Mutating a nanobody against a single-stranded DNA-binding protein

The target is a single-stranded DNA-binding protein from Bacillota, or possibly one domain of it: MQQPNNYTATDIFEQAISVVNSLDSGTEFILKDLFTGVIWNEFQKSERLSVGTLFKNAVTGGVLQNKVENTGKSSSNSAVYKRK

The starting nanobody, numbered sequentially along its chain, is: QVQLVESGGGLVQAGGSLRLSCAASGRTDSIISIGWFRQAQGKEREFVATIVWKDDYTYYTNSVKGRFTISRDDATNTVYLQMNSLKPEDTAIYYCAALTQRRDDDGPYRVIQDYWGQGTQVTVSS

Predicted complex (target, then binder):
């Protein structure tokens, strides 16, 4: 049986950044909102966790710090972001 | 809202080519990305390819890389999936779907993925 698609955390991260670039200022999201549910469910859990860390770090002090802000946590403990 | 209509499906021999079209209408200024998905009989719907609107970033599921190309035409709000070197395992109903954003009157803009086309059948004979 073949594994589902082997997206790396870097691949997922690059997709997420591209989607962020298309968002209007003021749009709120959690990381998984940047993907369809079908795409999100095809990522391995370990890669989802790694991308969560990459994305958070990019917002805090990386390539997204002037594009996205962390505004809190959802009820499911996911970081909530807003496009600047 | 956004409406999506797929076309271009059909029957083709293995090794052949087809081009699918996904015509978008309505609030097309709200589109973030359009993707292609497929569902073979008895299987769950799976991702094929997507294109992000503003920067034309594309990404593909591994089984179609090098064979399929997603593209778009801004003038007609149409996304294409060029499918080359088709295999019997590519047989499926192909759907396009959009991620969009909208602002509620009382709230912030939101990302929404509720817009799907009706599907077009692709059958690849061995």
């Amino acid at each position: 049986m073949q594994q589902p698609n082997n997206y790396t955390a870097t691949d997922i991260f690059e997709q997420a950044i591209s989607v962020v670039n298309s968002l209007d200022s003021g749009t709120e999201f959690i990381l998984k909102d940047l993907f369809t549910g079908v795409i999100w469910n095809e990522f391995q859990k370990s890669e989802r966790l790694s991308v969560g860390t990459l994305f958070k770090n990019a917002v805090t002090g990386g390539v997204l710090q002037n594009k996205v802000e962390n505004t809190g946590k959802s009820s499911s403990n996911s970081a909530v972001y807003k496009r600047k | 809202q956004v409406q999506l209509v797929e076309s271009g499906g059909g029957l083709v021999q293995a090794g052949g080519s087809l081009r699918l079209s996904c015509a978008a209408s309505g609030r097309t200024d709200s589109i973030i990305s359009i993707g292609w998905f497929r569902q073979a009989q008895g299987k769950e719907r799976e991702f094929v390819a997507t294109i992000v609107w503003k920067d034309d970033y594309t990404y593909y599921t591994n089984s179609v890389k090098g064979r399929f190309t997603i593209s778009r035409d801004d003038a007609t709000n149409t996304v294409y999936l060029q499918m080359n070197s088709l295999k019997p395992e590519d047989t499926a109903i192909y759907y396009c779907a959009a991620l969009t954003q909208r602002r509620d009157d009382d709230g912030p803009y939101r990302v929404i993925q509720d817009y799907w086309g009706q599907g077009t059948q692709v059958t690849v004979s061995s």

Every structure and binding outcome here comes from computation, not experiment.

Problem 1. What do K54Q and D55N, both in CDR2, do to the starting nanobody?

Solution. Predicted affinity falls. Q54 rests against target S22 as the lysine does, but N55 only grazes target S18 and N21, whereas D55 hydrogen-bonds to S18. A neutral amide is a weaker acceptor than a carboxylate, which may matter, although neither mutation is tested alone.

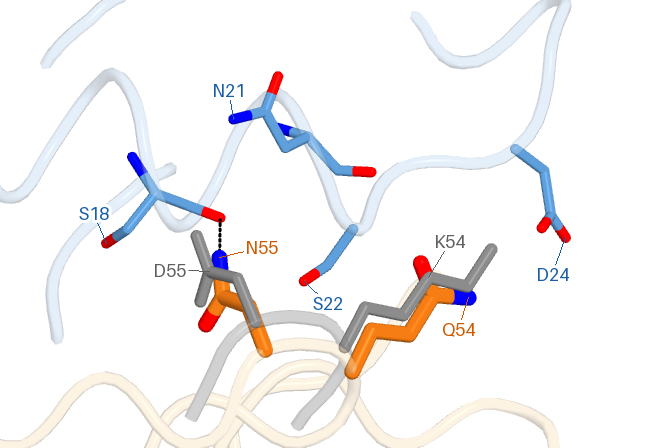
K54Q and D55N beside target S18, N21, S22 and D24, with old side chains gray, new ones orange and target residues blue. Throughout, dashed lines are the polar contacts of just the one model drawn; only those that persist from model to model count as bonds in the text.

Problem 2. How does the parent sequence respond to K54Y in CDR2 with Q101I in CDR3?

Solution. The pair is predicted to be strongly deleterious, and no reliable complex emerges. In the parent, Q101 lies against target L23 and D24 and hydrogen-bonds to T27 and the backbone of S22 and D24. An isoleucine side chain cannot form such bonds, though the bulky tyrosine near target S22 could also be responsible.

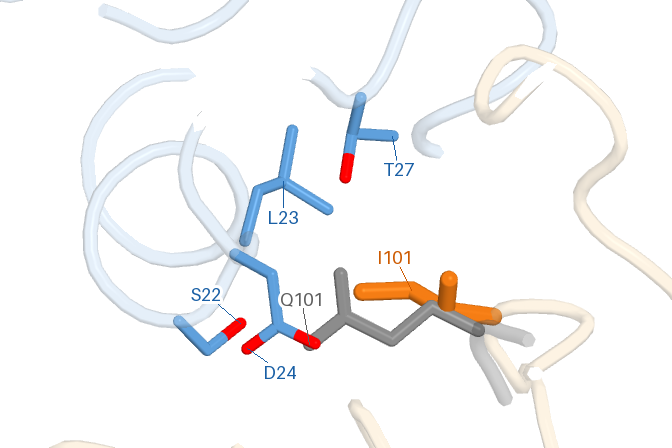
Q101I with target S22, L23, D24 and T27.

Problem 3. What follows from L99W and Y109H in CDR3?

Solution. Predicted affinity drops sharply, leaving the binding mode uncertain. The parent's L99 fits against target F35 and T36, where tryptophan may be too large. Its Y109 covers target D24 and T27 and pairs backbones with E28, so that mutation may contribute too.

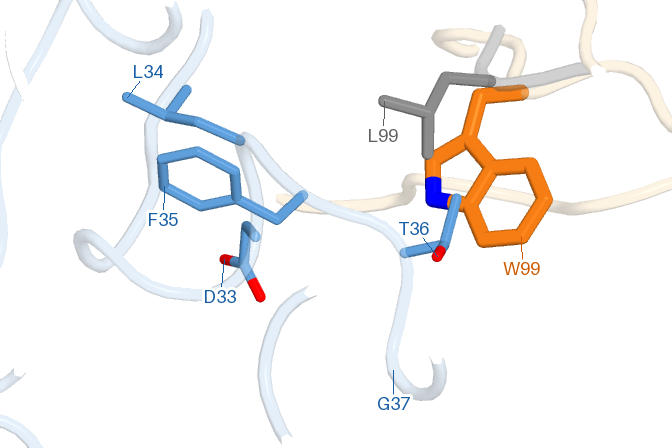
L99W with target D33, L34, F35, T36 and G37.

Problem 4. What is the effect of R110L alone, in CDR3?

Solution. It is predicted to be harmful. The arginine only brushes target T27 and E28, while leucine settles against T27. Elsewhere, binder Y59 trades packing on target Q15 for D11, and binder I112 reaches target D33. These contacts do not clearly explain the decline.

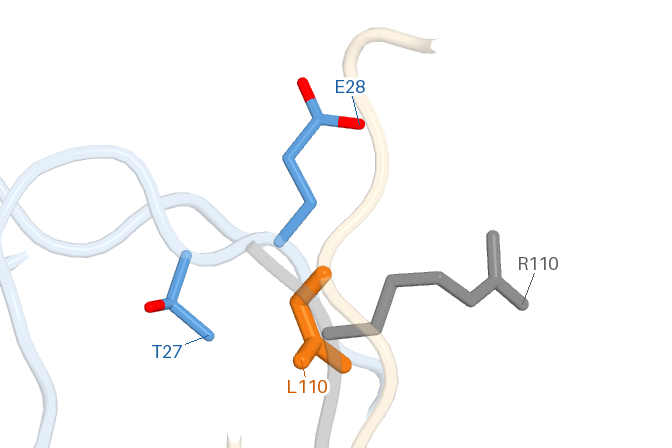
R110L with target T27 and E28.

Problem 5. How does Y57S in CDR2 fare with Y109K in CDR3?

Solution. The combination is predicted to be about neutral, and the parent sequence stays. Y57 lies along target helix residues E14, Q15 and S18, whereas serine just hydrogen-bonds to S18. K109 leans on target E28 but lacks the tyrosine's backbone pairing and its contacts with D24 and T27. New packing by binder Y59 on target S18, and binder I112 on target F29 and D33, may compensate.

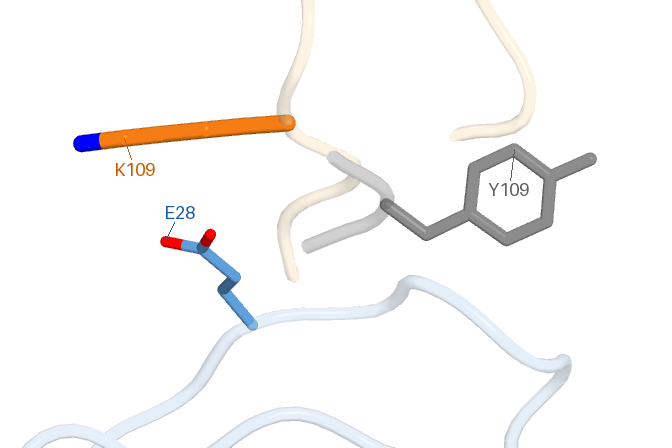
Y109K with target E28, the old binder superimposed on the new pose.

Problem 6. What happens with I32E in CDR1 and Y59N in CDR2?

Solution. Together they are predicted to be very harmful, and the nanobody cannot be placed with confidence. I32E puts a charge where the parent has a hydrophobic contact with target L23. Y59N shortens a side chain that hydrogen-bonds to target Q15 and rests on Q15 and I39. Either could account for the result.

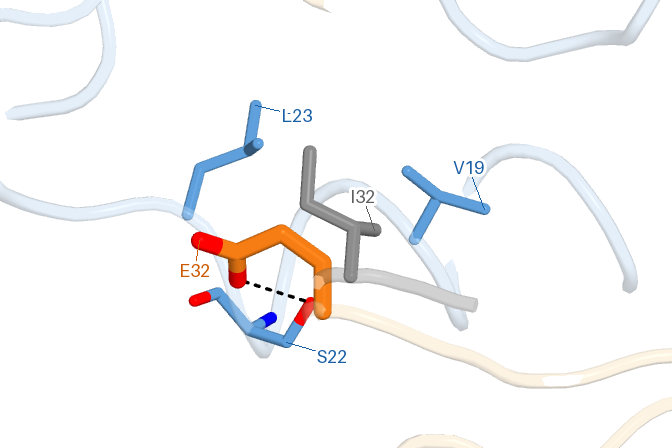
I32E with target V19, S22 and L23.

Problem 7. What does R110L do when combined with D114E, also in CDR3?

Solution. Predicted affinity rises, and both mutations enter the parent sequence. D114 has no consistent target contact, but the longer glutamate lies against target T36 and hydrogen-bonds to the G37 backbone. L110 rests on target T27 and now pairs backbones with E28, while binder I112 gains target L23. Since R110L alone lowers predicted affinity in step 4, D114E makes the difference in this background, probably through its extra reach.

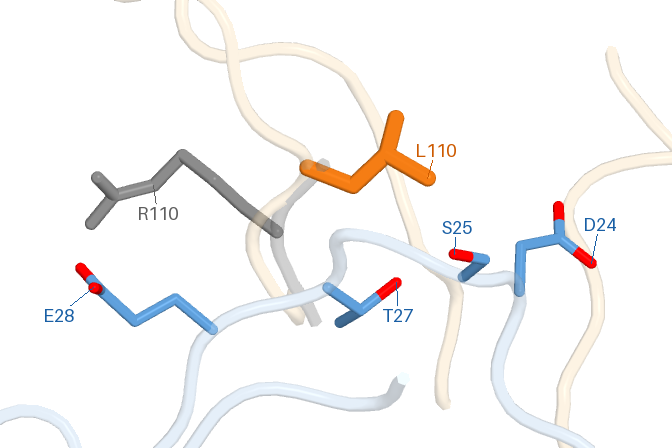
R110L with target D24, S25, T27 and E28.

Problem 8. What comes of Y57P alone, in CDR2?

Solution. This mutation is predicted to be beneficial and is carried forward. Proline only skims target S18, giving up the tyrosine's packing on Q15 and S18. Binder D55 and T61 also lose hydrogen bonds, to target S18 and N5. In exchange, binder I32 gains a backbone hydrogen bond to target S22, and binder K54 meets target N21. Proline restricts the backbone, so it may help by reshaping how the loops sit.

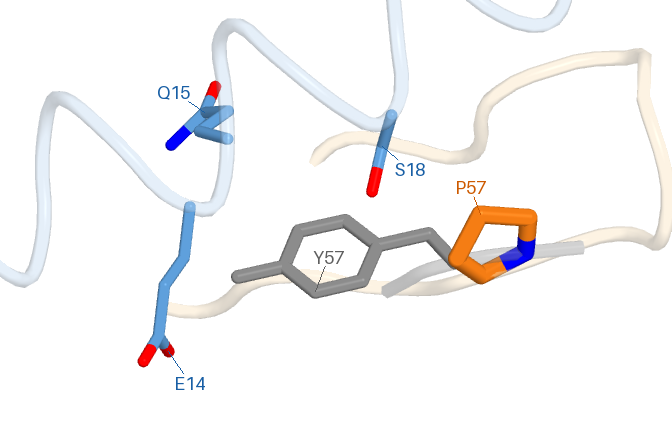
Y57P with target E14, Q15 and S18.

Problem 9. How does P57Y in CDR2 perform with I112L in CDR3?

Solution. Predicted affinity falls steeply. Tyrosine regains target Q15 and S18, but the bond from binder I32 to target S22 disappears, and binder E46 comes near the like-charged target E42. L112 touches target L23, T27 and D33 just as isoleucine does, so its contacts reveal little. Undoing step 8 plausibly explains part of the fall.

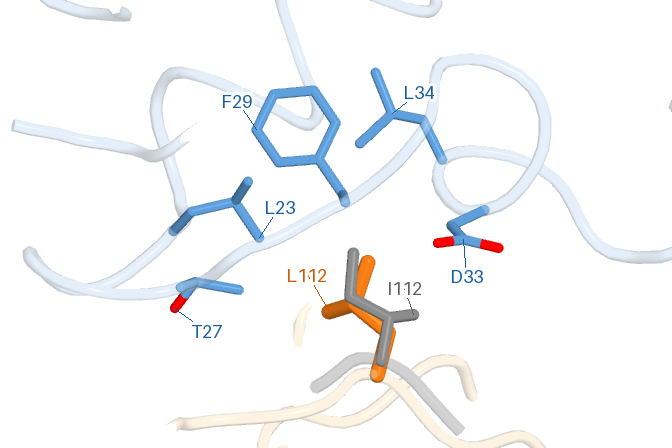
I112L with target L23, T27, F29, D33 and L34.

Problem 10. What results from Y109R and I112L, both in CDR3?

Solution. The pair is predicted to be highly deleterious. R109 keeps the tyrosine's contact with target E28 and adds a salt bridge to D33. However, L112 retains D33 while losing L23 and T27, and binder I32 and Q101 both lose hydrogen bonds to target S22. The salt bridge apparently cannot offset these losses.

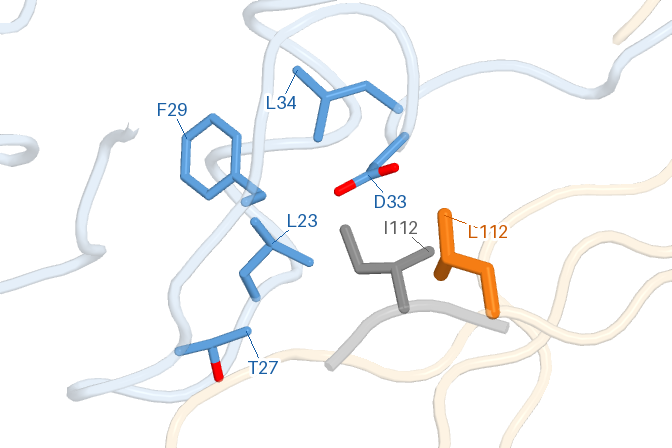
I112L with target L23, T27, F29, D33 and L34.

Problem 11. What about I112L with E114H in the same loop?

Solution. A large drop in affinity is predicted. L112 no longer reaches target L23. H114 stays against target T36 but lacks the glutamate's hydrogen bond to the G37 backbone. Binder L99 also leaves target F35, and binder I32 loses its bond to target S22. Both mutations may contribute.

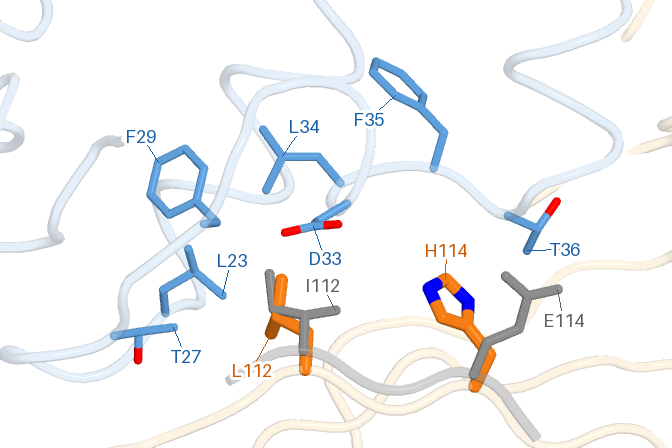
I112L and E114H with target L23, T27, F29, D33, L34, F35 and T36.

Problem 12. How do A97P and I112T in CDR3 affect the parent sequence?

Solution. They are predicted to be very harmful, and the nanobody shifts on the target. Proline loses the alanine's faint contact with target T36. The smaller, polar T112 exchanges packing on target L23, T27 and D33 for a hydrogen bond to the D33 backbone. Binder I32 loses target L23 and its bond to S22, and binder F37 leaves target T36. Lost hydrophobic packing or a backbone strained by proline could drive the shift.

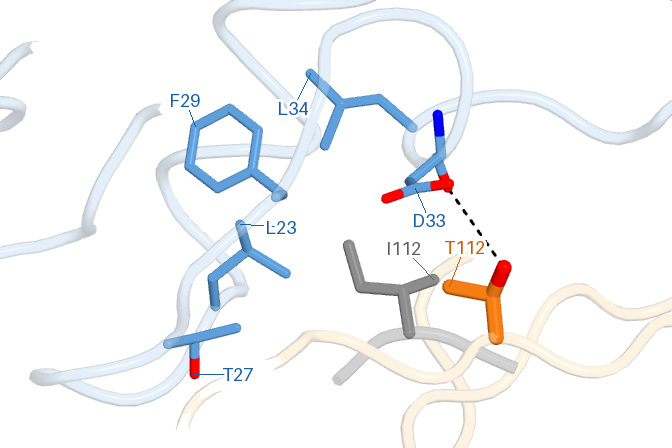
I112T with target L23, T27, F29, D33 and L34.

Problem 13. What is the outcome of V111R with I112V in CDR3?

Solution. This step is predicted to be deleterious. V111 only grazes target E28, and arginine finds no lasting partner. V112 keeps target D33 but misses L23 and T27, consistent with being one carbon shorter than isoleucine. Binder R103 gains a salt bridge to target D24, while binder I32 again loses its bond to target S22.

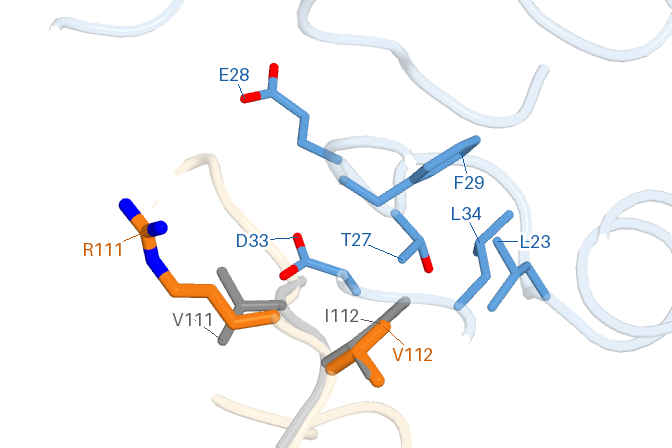
I112V and V111R with target L23, T27, E28, F29, D33 and L34.

Problem 14. What does I112L do by itself?

Solution. Predicted affinity plunges. Leucine keeps target T27 and D33 but loses L23. Binder L99 lets go of target F35 and T36, and the bond from binder I32 to target S22 breaks. Leucine and isoleucine are the same size but branch differently, so shape seems to matter here. This mutation alone could account for much of the decline in steps 9 to 11.

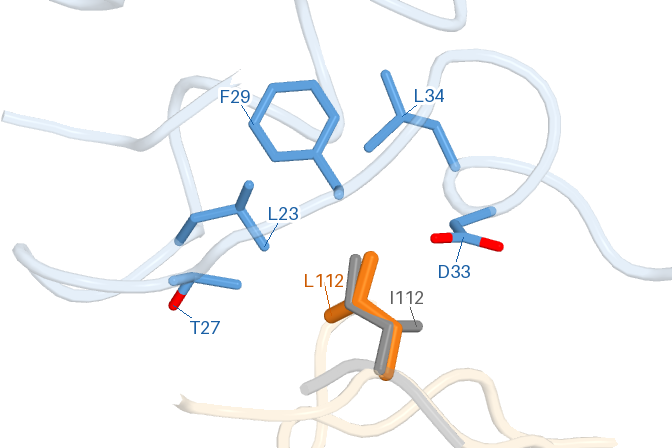
I112L with target L23, T27, F29, D33 and L34.

Problem 15. How does P57L in CDR2 fare with E114S in CDR3?

Solution. The two are predicted to be strongly deleterious. Leucine, like proline, hardly meets target S18. The short S114 only brushes target T36 and lacks the bond to G37, which fits the need for reach suggested by step 7. Binder I32 and K54 lose backbone bonds to target S22, and binder D55 replaces Y59 in bonding to target S18. The two mutations' effects cannot be separated.

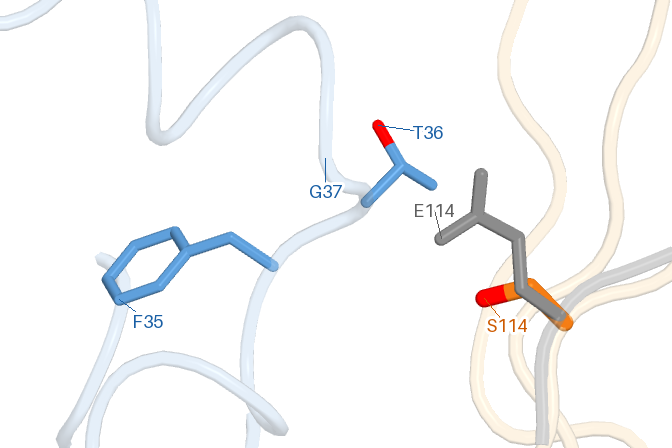
E114S with target F35, T36 and G37.

Problem 16. What happens when R102E accompanies Y109R in CDR3?

Solution. The pair is predicted to be helpful and joins the parent sequence. R109 lies against target E28, as the tyrosine does, and adds a salt bridge to it. Position 102 makes no stable target contact before or after. The charge pairing is a plausible reason for the gain, but an indirect effect of E102 cannot be excluded. Unlike in step 10, binder I112 is intact.

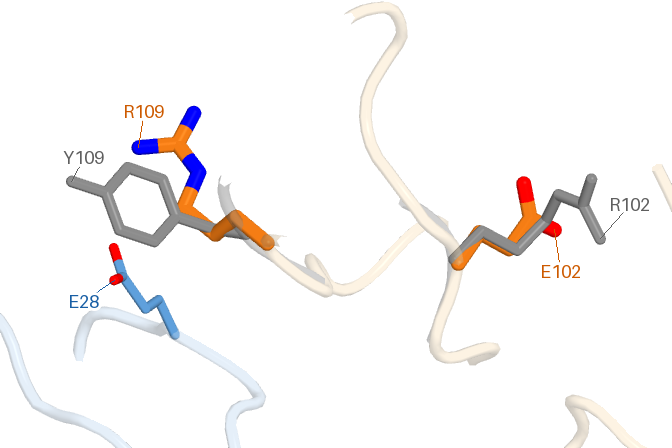
Y109R and R102E with target E28.

Problem 17. What is the effect of L99S alone, in CDR3?

Solution. It is predicted to be highly deleterious. Leucine nestles against target F35 and T36, whereas the small, polar serine makes only glancing contact with T36. Binder I32 also loses its backbone bond to target S22. Together with step 3, this suggests that position 99 suits a medium-sized hydrophobic side chain.

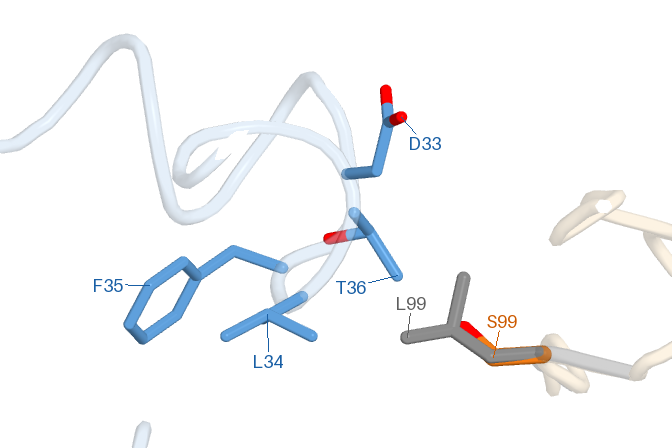
L99S with target D33, L34, F35 and T36.

The best design comes from step 16. It carries Y57P, R102E, Y109R, R110L and D114E, has a confidently modelled interface, and is predicted to bind far better than the starting nanobody: QVQLVESGGGLVQAGGSLRLSCAASGRTDSIISIGWFRQAQGKEREFVATIVWKDDPTYYTNSVKGRFTISRDDATNTVYLQMNSLKPEDTAIYYCAALTQERDDDGPRLVIQEYWGQGTQVTVSS

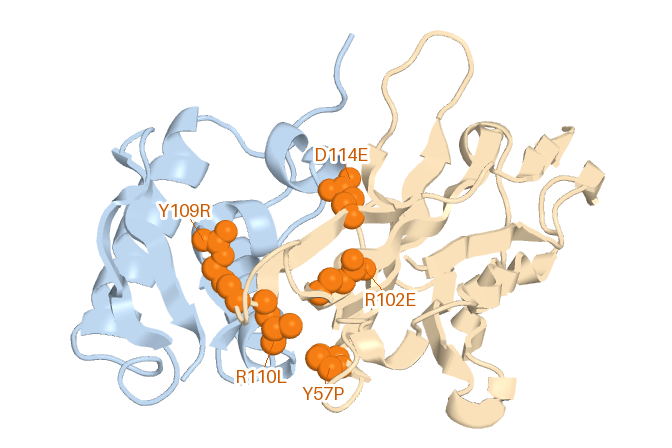
The whole final complex, with the target pale blue, the binder pale orange and side chains that differ from the start as orange spheres.

For this target, the predictions favor closely fitted hydrophobic side chains in CDR3: isoleucine at binder position 112 against target L23, T27, F29 and D33, and leucine at 99 against target F35 and T36. They also favor glutamate at 114 reaching the target G37 backbone, with L110 in support along target T27 and E28. Arginine at 109 opposite target E28 is favored in company with E102, and proline at 57 is preferred to tyrosine.

The modelled interface also relies on binder Q101 hydrogen-bonding around target S22, D24 and T27, binder I32 against target S22 and L23, and binder V52, K54 and Y59 along the target helix. Framework F37, R45, F47 and W116, none of them mutated, cover target V38 and I39.

The clearest mutations to avoid are I112L, L99S, and R110L without D114E. Evidence from paired mutations also argues against shrinking 112, enlarging 99, replacing E114, or stripping Q101 of its polar group. Finally, every step that breaks the backbone bond between binder I32 and target S22 lowers predicted affinity, so that bond appears worth preserving.